A minibinder against a YceI-like protein

The surface covered by the binder had two kinds of chemistry. Phenylalanines, leucines and a methionine on loops and a strand formed a greasy patch, and beside it lay a polar stretch with a short, arginine-bearing helix. The target was a lipid/polyisoprenoid-binding YceI-like domain-containing protein from Actinomycetes, and the binder was a helical miniprotein of 94 residues. All structures and binding effects described here were predicted by computation, and none is an experimental result.

Target sequence: METRQDHDPAAARTPGPGRYEIDTAASALGFTTRHFFGLLPVRGTFTVGAGTVDVVEPLAASSAHAEIDAGSFSTGNRARDKTVRSPAFLDTARYPVMTYDADGVEEAADGTWRITGTLTVAGAARPLALEVHERNVGQGEFTVWAAADVDRREFGVTASPGMTGRRLRVELRVRCVRV

Starting binder: NEKLAEFRANFYEAASRLSDMKESGDYSPEELKSLQKMLKHLQKQLMALFDSESSSSSSDDEDNEDLLAELAEYFAALKKLRKEIEDAFEKVAQ

The two are predicted to dock like this:
């Protein structure tokens, strides 16, 4: 039964159950790191290529699968970007897709979410939590803003220690549309 | 380019030595003075590389732009390295 939307902000902050697809044109994945032994801050981006989210009741049992185009790595420095795509780093010819598979959602007392899941980079899978610090829920759609810290060494990406950043602060915005 | 490779190696040595001191907390005035000398040398090398590349009349625009962007990143990094060496001297002076 569809009723008029109520005005309860808490009810409007949880997407309705169903399957959603990631709207890749309205989604963005950015990161920051520090190169040159911490002397140079670097910003970069990846493109989200595809994804699905299954929202269920209870929300905690919801799941997602996202695919990230590894070759889309971009920092605005073409020589560096080419090096990072090479076999010494991401090896995007062999591993063109990175994946994130979410398997749980926890809501904190302050209303923020913690998404649990597994990130796969260059063939290595490791746990990674996403801290959702903002969300916007609409009719048949929702957007989340989240952050995570990633240590590239956990994925076997260890080339150029010191000169290339080890830890990346990832910030993402993901818009999902009900299918 | 042999001069760029030499610069990168010298930069690596200076940056990694300061990084090691920061991680250990073992600052030495003698090592900081050595880093200052290395910094001055690095600045001269980088300026010479920049002047040589920016004055090239036959450069490919994309390759030249990529190289000049790399050199600009090193200029920013050397500015930060100088600041960190100066801050380290202040800690030792206490």
């Amino acid at each position: 039964m569809e009723t008029r939307q109520d005005h309860d902000p808490a009810a409007a902050r949880t997407p309705g159950p169903g399957r959603y697809e990631i709207d890749t044109a309205a989604s963005a994945l950015g990161f920051t790191t520090r190169h040159f032994f911490g002397l140079l801050p670097v910003r970069g981006t990846f493109t989200v290529g595809a994804g699905t989210v299954d929202v269920v009741e209870p929300l905690a049992a919801s799941s997602a699968h996202a695919e990230i185009d590894a070759g889309s790595f971009s920092t605005g420095n073409r020589a560096r970007d080419k090096t990072v795509r090479s076999p010494a780093f991401l090896d995007t010819a062999r591993y063109p897709v990175m994946t994130y598979d979410a398997d749980g959602v926890e809501e904190a007392a302050d209303g923020t979410w913690r998404i649990t899941g597994t990130l796969t980079v260059a063939g290595a899978a490791r746990p990674l939590a996403l801290e959702v610090h903002e969300r916007n829920v609409g009719q048949g759609e929702f957007t989340v803003w989240a952050a995570a810290d990633v240590d590239r060494r956990e994925f076997g990406v260890t080339a150029s220690p010191g000169m290339t950043g080890r830890r990346l602060r990832v910030e993402l915005r993901v818009r999902c549309v009900r299918v | 380019n042999e001069k760029l490779a030499e610069f990168r190696a010298n930069f690596y040595e200076a940056a990694s030595r300061l990084s090691d001191m920061k991680e250990s907390g073992d600052y030495s005035p003698e090592e900081l003075k050595s880093l200052q000398k290395m910094l001055k040398h690095l600045q001269k090398q980088l300026m010479a590389l920049f002047d040589s590349e920016s004055s090239s009349s036959s450069s490919d625009d994309e390759d030249n732009e990529d190289l000049l962007a790399e050199l600009a990143e090193y200029f920013a990094a050397l500015k930060k390295l100088r600041k960190e060496i100066e801050d380290a001297f202040e800690k030792v002076a206490q």

At the start, the binder's first helix laid F11, Y12, A15, S16 and S19 against the greasy patch, chiefly target F36, F37 and M163. Its third helix met target F36 and L39 through Y74, A77, K80 and L81, and the polar stretch through D66 and E73. Each step made one replacement in the binder and compared it with the reference, the best design up to that point.

The first step, Y12K, made predicted binding much weaker. The tyrosine had rested against target F37 and M163, and with lysine the complex could not be placed with confidence. A flexible, charged side chain was probably a poor substitute for a ring between these nonpolar neighbours.

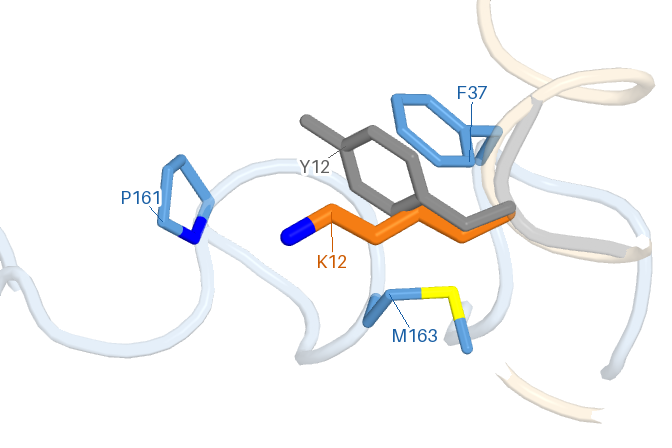
Y12K overlaid on the reference pose near target F37, P161 and M163, with the old side chain in gray, the new one in orange and target residues in blue. Throughout, dashed lines are the polar contacts of just the one model drawn; the text goes by what most predictions agree on, which may be fewer bonds.

L81E was predicted to be strongly deleterious. Binder L81 had touched target L39, and the glutamate variant gave no reliable arrangement of the two proteins. Covering a carboxylate with a leucine strips away water without supplying a polar partner, which may explain the loss.

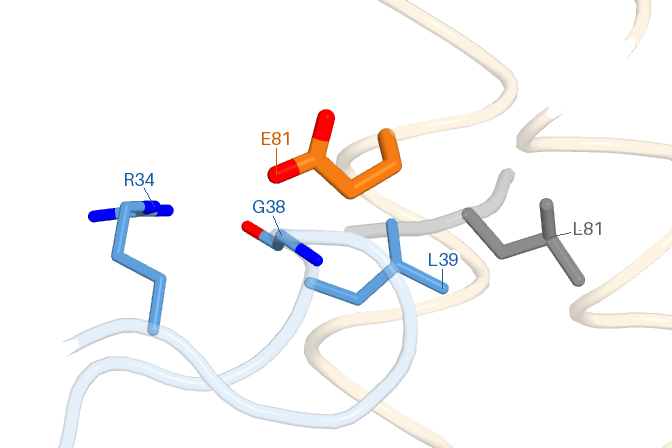
L81E overlaid on the reference pose, with target R34, G38 and L39.

With D66N, predicted binding was far weaker. The aspartate had lain against target R78 and formed a salt bridge with it, whereas asparagine only grazed R78 and A79. Because the two side chains are almost the same size, the result pointed to the negative charge as the useful feature.

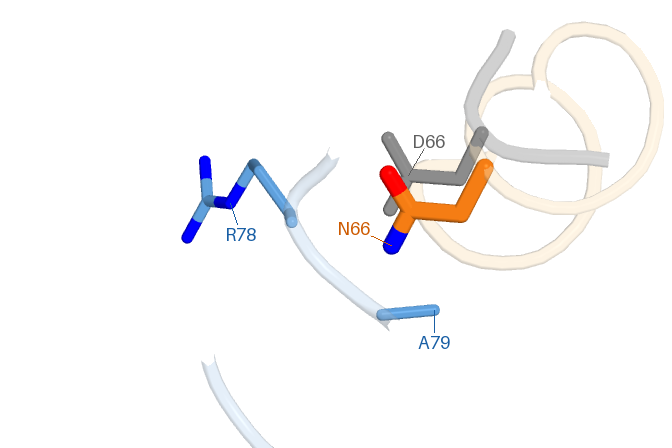
D66N beside target R78 and A79.

K22R gave stronger predicted binding. The lysine, on the first helix, had made no lasting contact with the target, but arginine formed a hydrogen bond to the backbone of target F37. Its longer reach and broad guanidinium group probably let it find a polar foothold beside the greasy patch. This design became the reference, and R22 was carried forward.

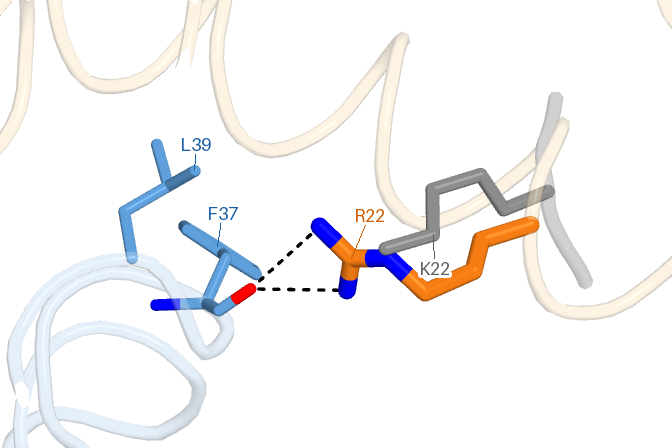
K22R with target F37 and L39.

D66F was predicted to be highly deleterious. In the new reference, the aspartate paired with target R78 and touched A79. Phenylalanine lay against both but could form no salt bridge. Together with the asparagine result, this suggested that neither similar shape nor extra contact area could stand in for the charge.

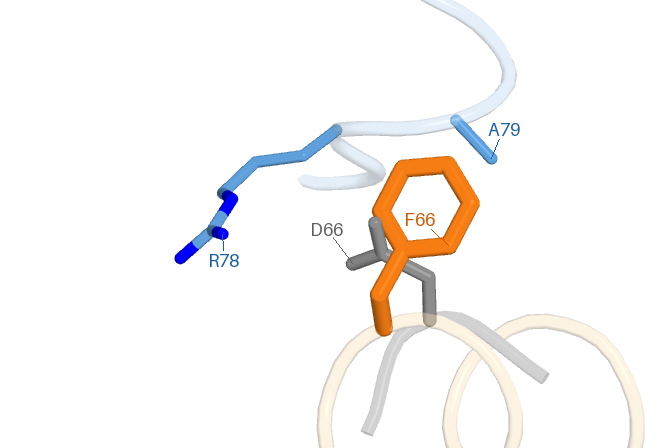
D66F next to target R78 and A79.

Predicted binding became much weaker with F11V. The phenylalanine had spanned target F36 and M163, while the shorter valine reached only F36. Elsewhere, binder D66 lost touch with target A79, and binder K80 moved away from the like-charged target R34. Nonpolar character alone seemed insufficient at position 11 without the size to cross the patch.

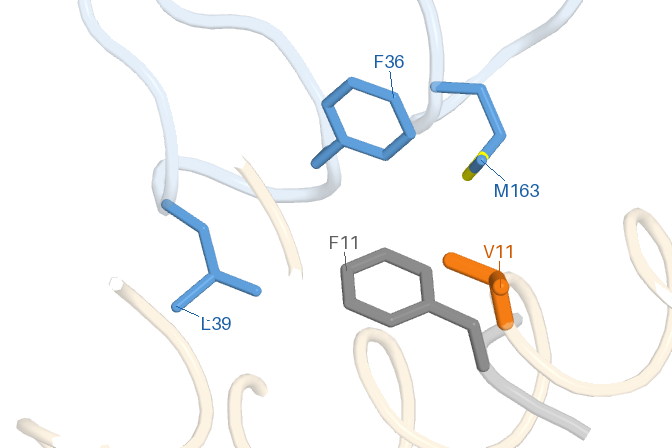
F11V among target F36, L39 and M163.

The replacement E84I left predicted binding far weaker. Both side chains merely brushed target L39, so the local contacts did not explain the change. However, the hydrogen bond from binder R22 to target F37 disappeared, as did the contact of binder D66 with target A79, hinting at a shift in how the binder sat.

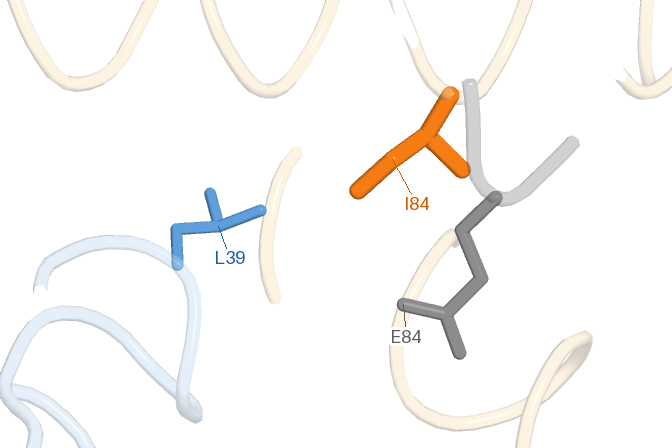
E84I near target L39.

P29L was predicted to be neutral. This position lay on the second helix, where neither proline nor leucine engaged the target steadily. The reference kept its proline.

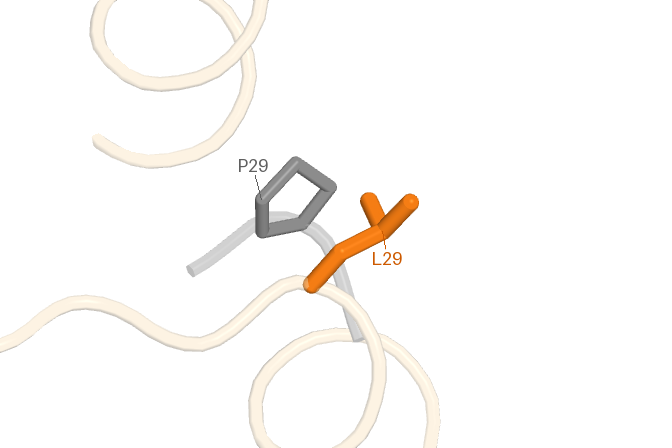
P29L, with no target residue close enough to be drawn.

For Y74M, predicted binding was much weaker. Methionine still touched target F36, as tyrosine had, and the only other change was that binder K80 no longer sat near target R34. Relieving that repulsion should not have hurt, so the contacts offered little explanation. Possibly a rigid aromatic ring fitted the phenylalanine better than a flexible chain did.

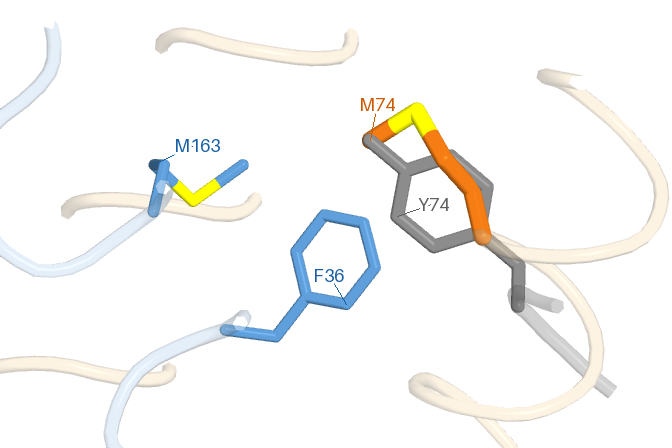
Y74M with target F36 and M163.

E65W proved strongly deleterious in the prediction. The glutamate had formed a salt bridge with target R78, and tryptophan found no stable contact at all. Losing hold of the arginine, or having to accommodate a bulky ring, could have been responsible.

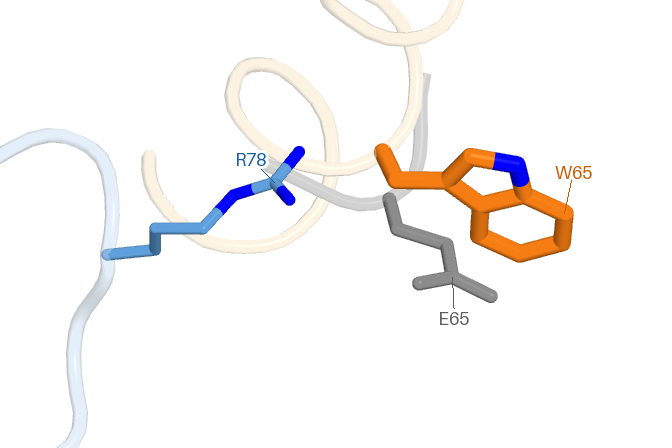
E65W beside target R78.

A77P made predicted binding far weaker. The alanine's methyl group had sat against target F36, and with proline no trustworthy pose emerged. Proline lacks the backbone NH needed for helical hydrogen bonding, so it may have distorted the third helix just where it crossed the patch.

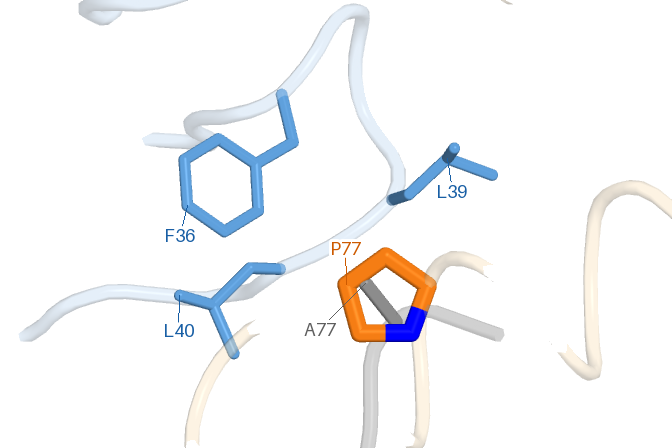
A77P near target F36, L39 and L40.

E73D was predicted to be beneficial. The glutamate had touched target L40, hydrogen-bonded to N77 and formed a salt bridge with R80. Aspartate kept all of these and also nestled against target F36 and R80. Nearby, binder E65 came to lie against target R78, binder D66 gained a salt bridge to target K82, and the backbone of binder A69 hydrogen-bonded to target N77. Binder D66 gave up its contact with target A79, and binder K80 moved clear of target R34. The same charge on a shorter side chain apparently let the helix settle closer. This design, carrying R22 and D73, became the reference.

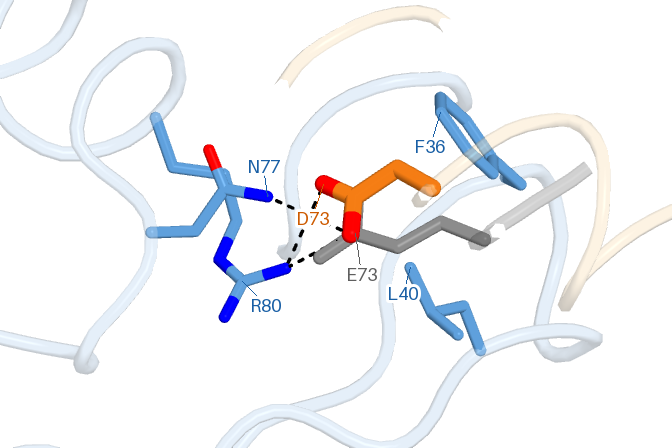
E73D among target F36, L40, N77 and R80.

With A77S, predicted binding was much weaker. In place of alanine's contact with target F36, there was no dependable pose. Serine adds only a hydroxyl, but it is more polar and less favourable in a helix, and either property might have mattered in this nonpolar setting.

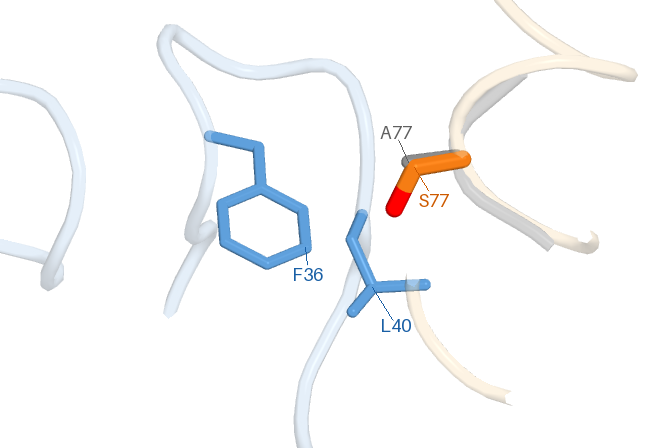
A77S overlaid on the reference pose, with target F36 and L40.

E65L left predicted binding essentially unchanged. Leucine gave up the salt bridge to target R78 but still lay against that side chain, and binder A69 gained a contact with it too. The charge at position 65 therefore seemed dispensable, at least with D73 present, provided some contact with the arginine remained, which tryptophan had not managed. The reference kept its glutamate.

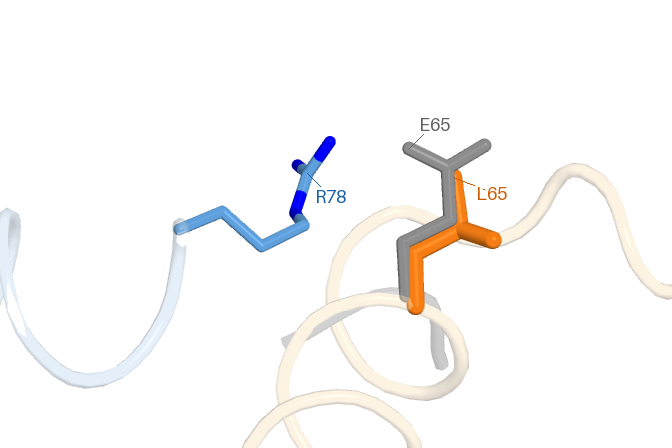
E65L against target R78.

A77F was predicted to be severely deleterious. Where alanine had fitted against target F36, phenylalanine left the binder's placement uncertain, presumably because the ring had no room. Taken with proline and serine, this suggested a site that needed a residue at once small, nonpolar and comfortable in a helix.

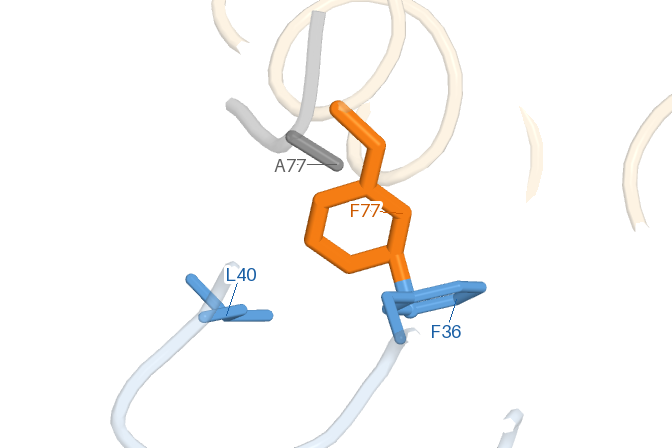
A77F beside target F36 and L40.

The predicted effect of M47D was neutral. Neither residue at this second-helix position made persistent contact with the target, consistent with the tolerance seen at position 29. The replacement was not kept.

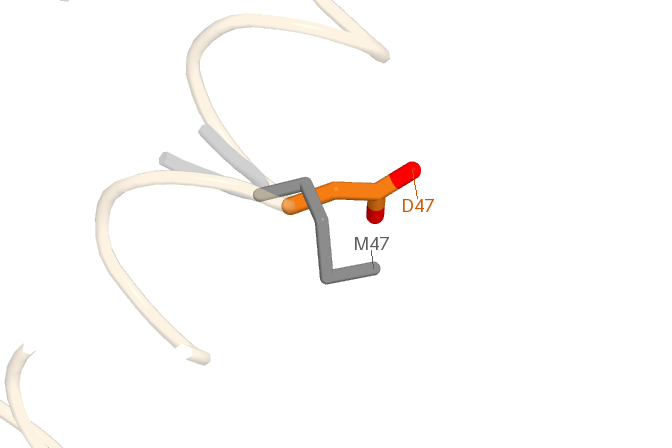
M47D, with no target residue near enough to be shown.

The best design overall combined K22R and E73D. Its predicted binding was far stronger than that of the starting binder, and its interface was modelled with confidence.

Final binder: NEKLAEFRANFYEAASRLSDMRESGDYSPEELKSLQKMLKHLQKQLMALFDSESSSSSSDDEDNEDLLAELADYFAALKKLRKEIEDAFEKVAQ

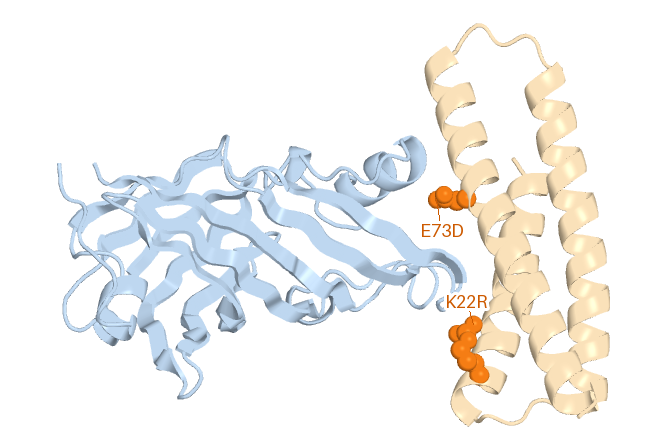
The whole final complex, with the target in pale blue, the binder in pale orange and the side chains that differ from the start as orange spheres.

On the greasy patch of target F36, F37, L39 and M163, the predictions favoured a binder with aromatic rings at positions 11, 12 and 74, alanine at 77 and leucine at 81. At its edge they favoured arginine at 22, reaching the backbone of target F37. Against the polar stretch, they favoured aspartate at 66 for target R78 and K82, and aspartate over glutamate at 73 for target N77 and R80. Binder position 65 accepted glutamate or leucine against target R78, while 29 and 47, away from the interface, tolerated the replacements tried. The predictions argued against putting charge at 12 or 81, giving up the rings at 11 or 74, removing the charge at 66, placing tryptophan at 65 or isoleucine at 84, and making position 77 polar, bulky or helix-breaking.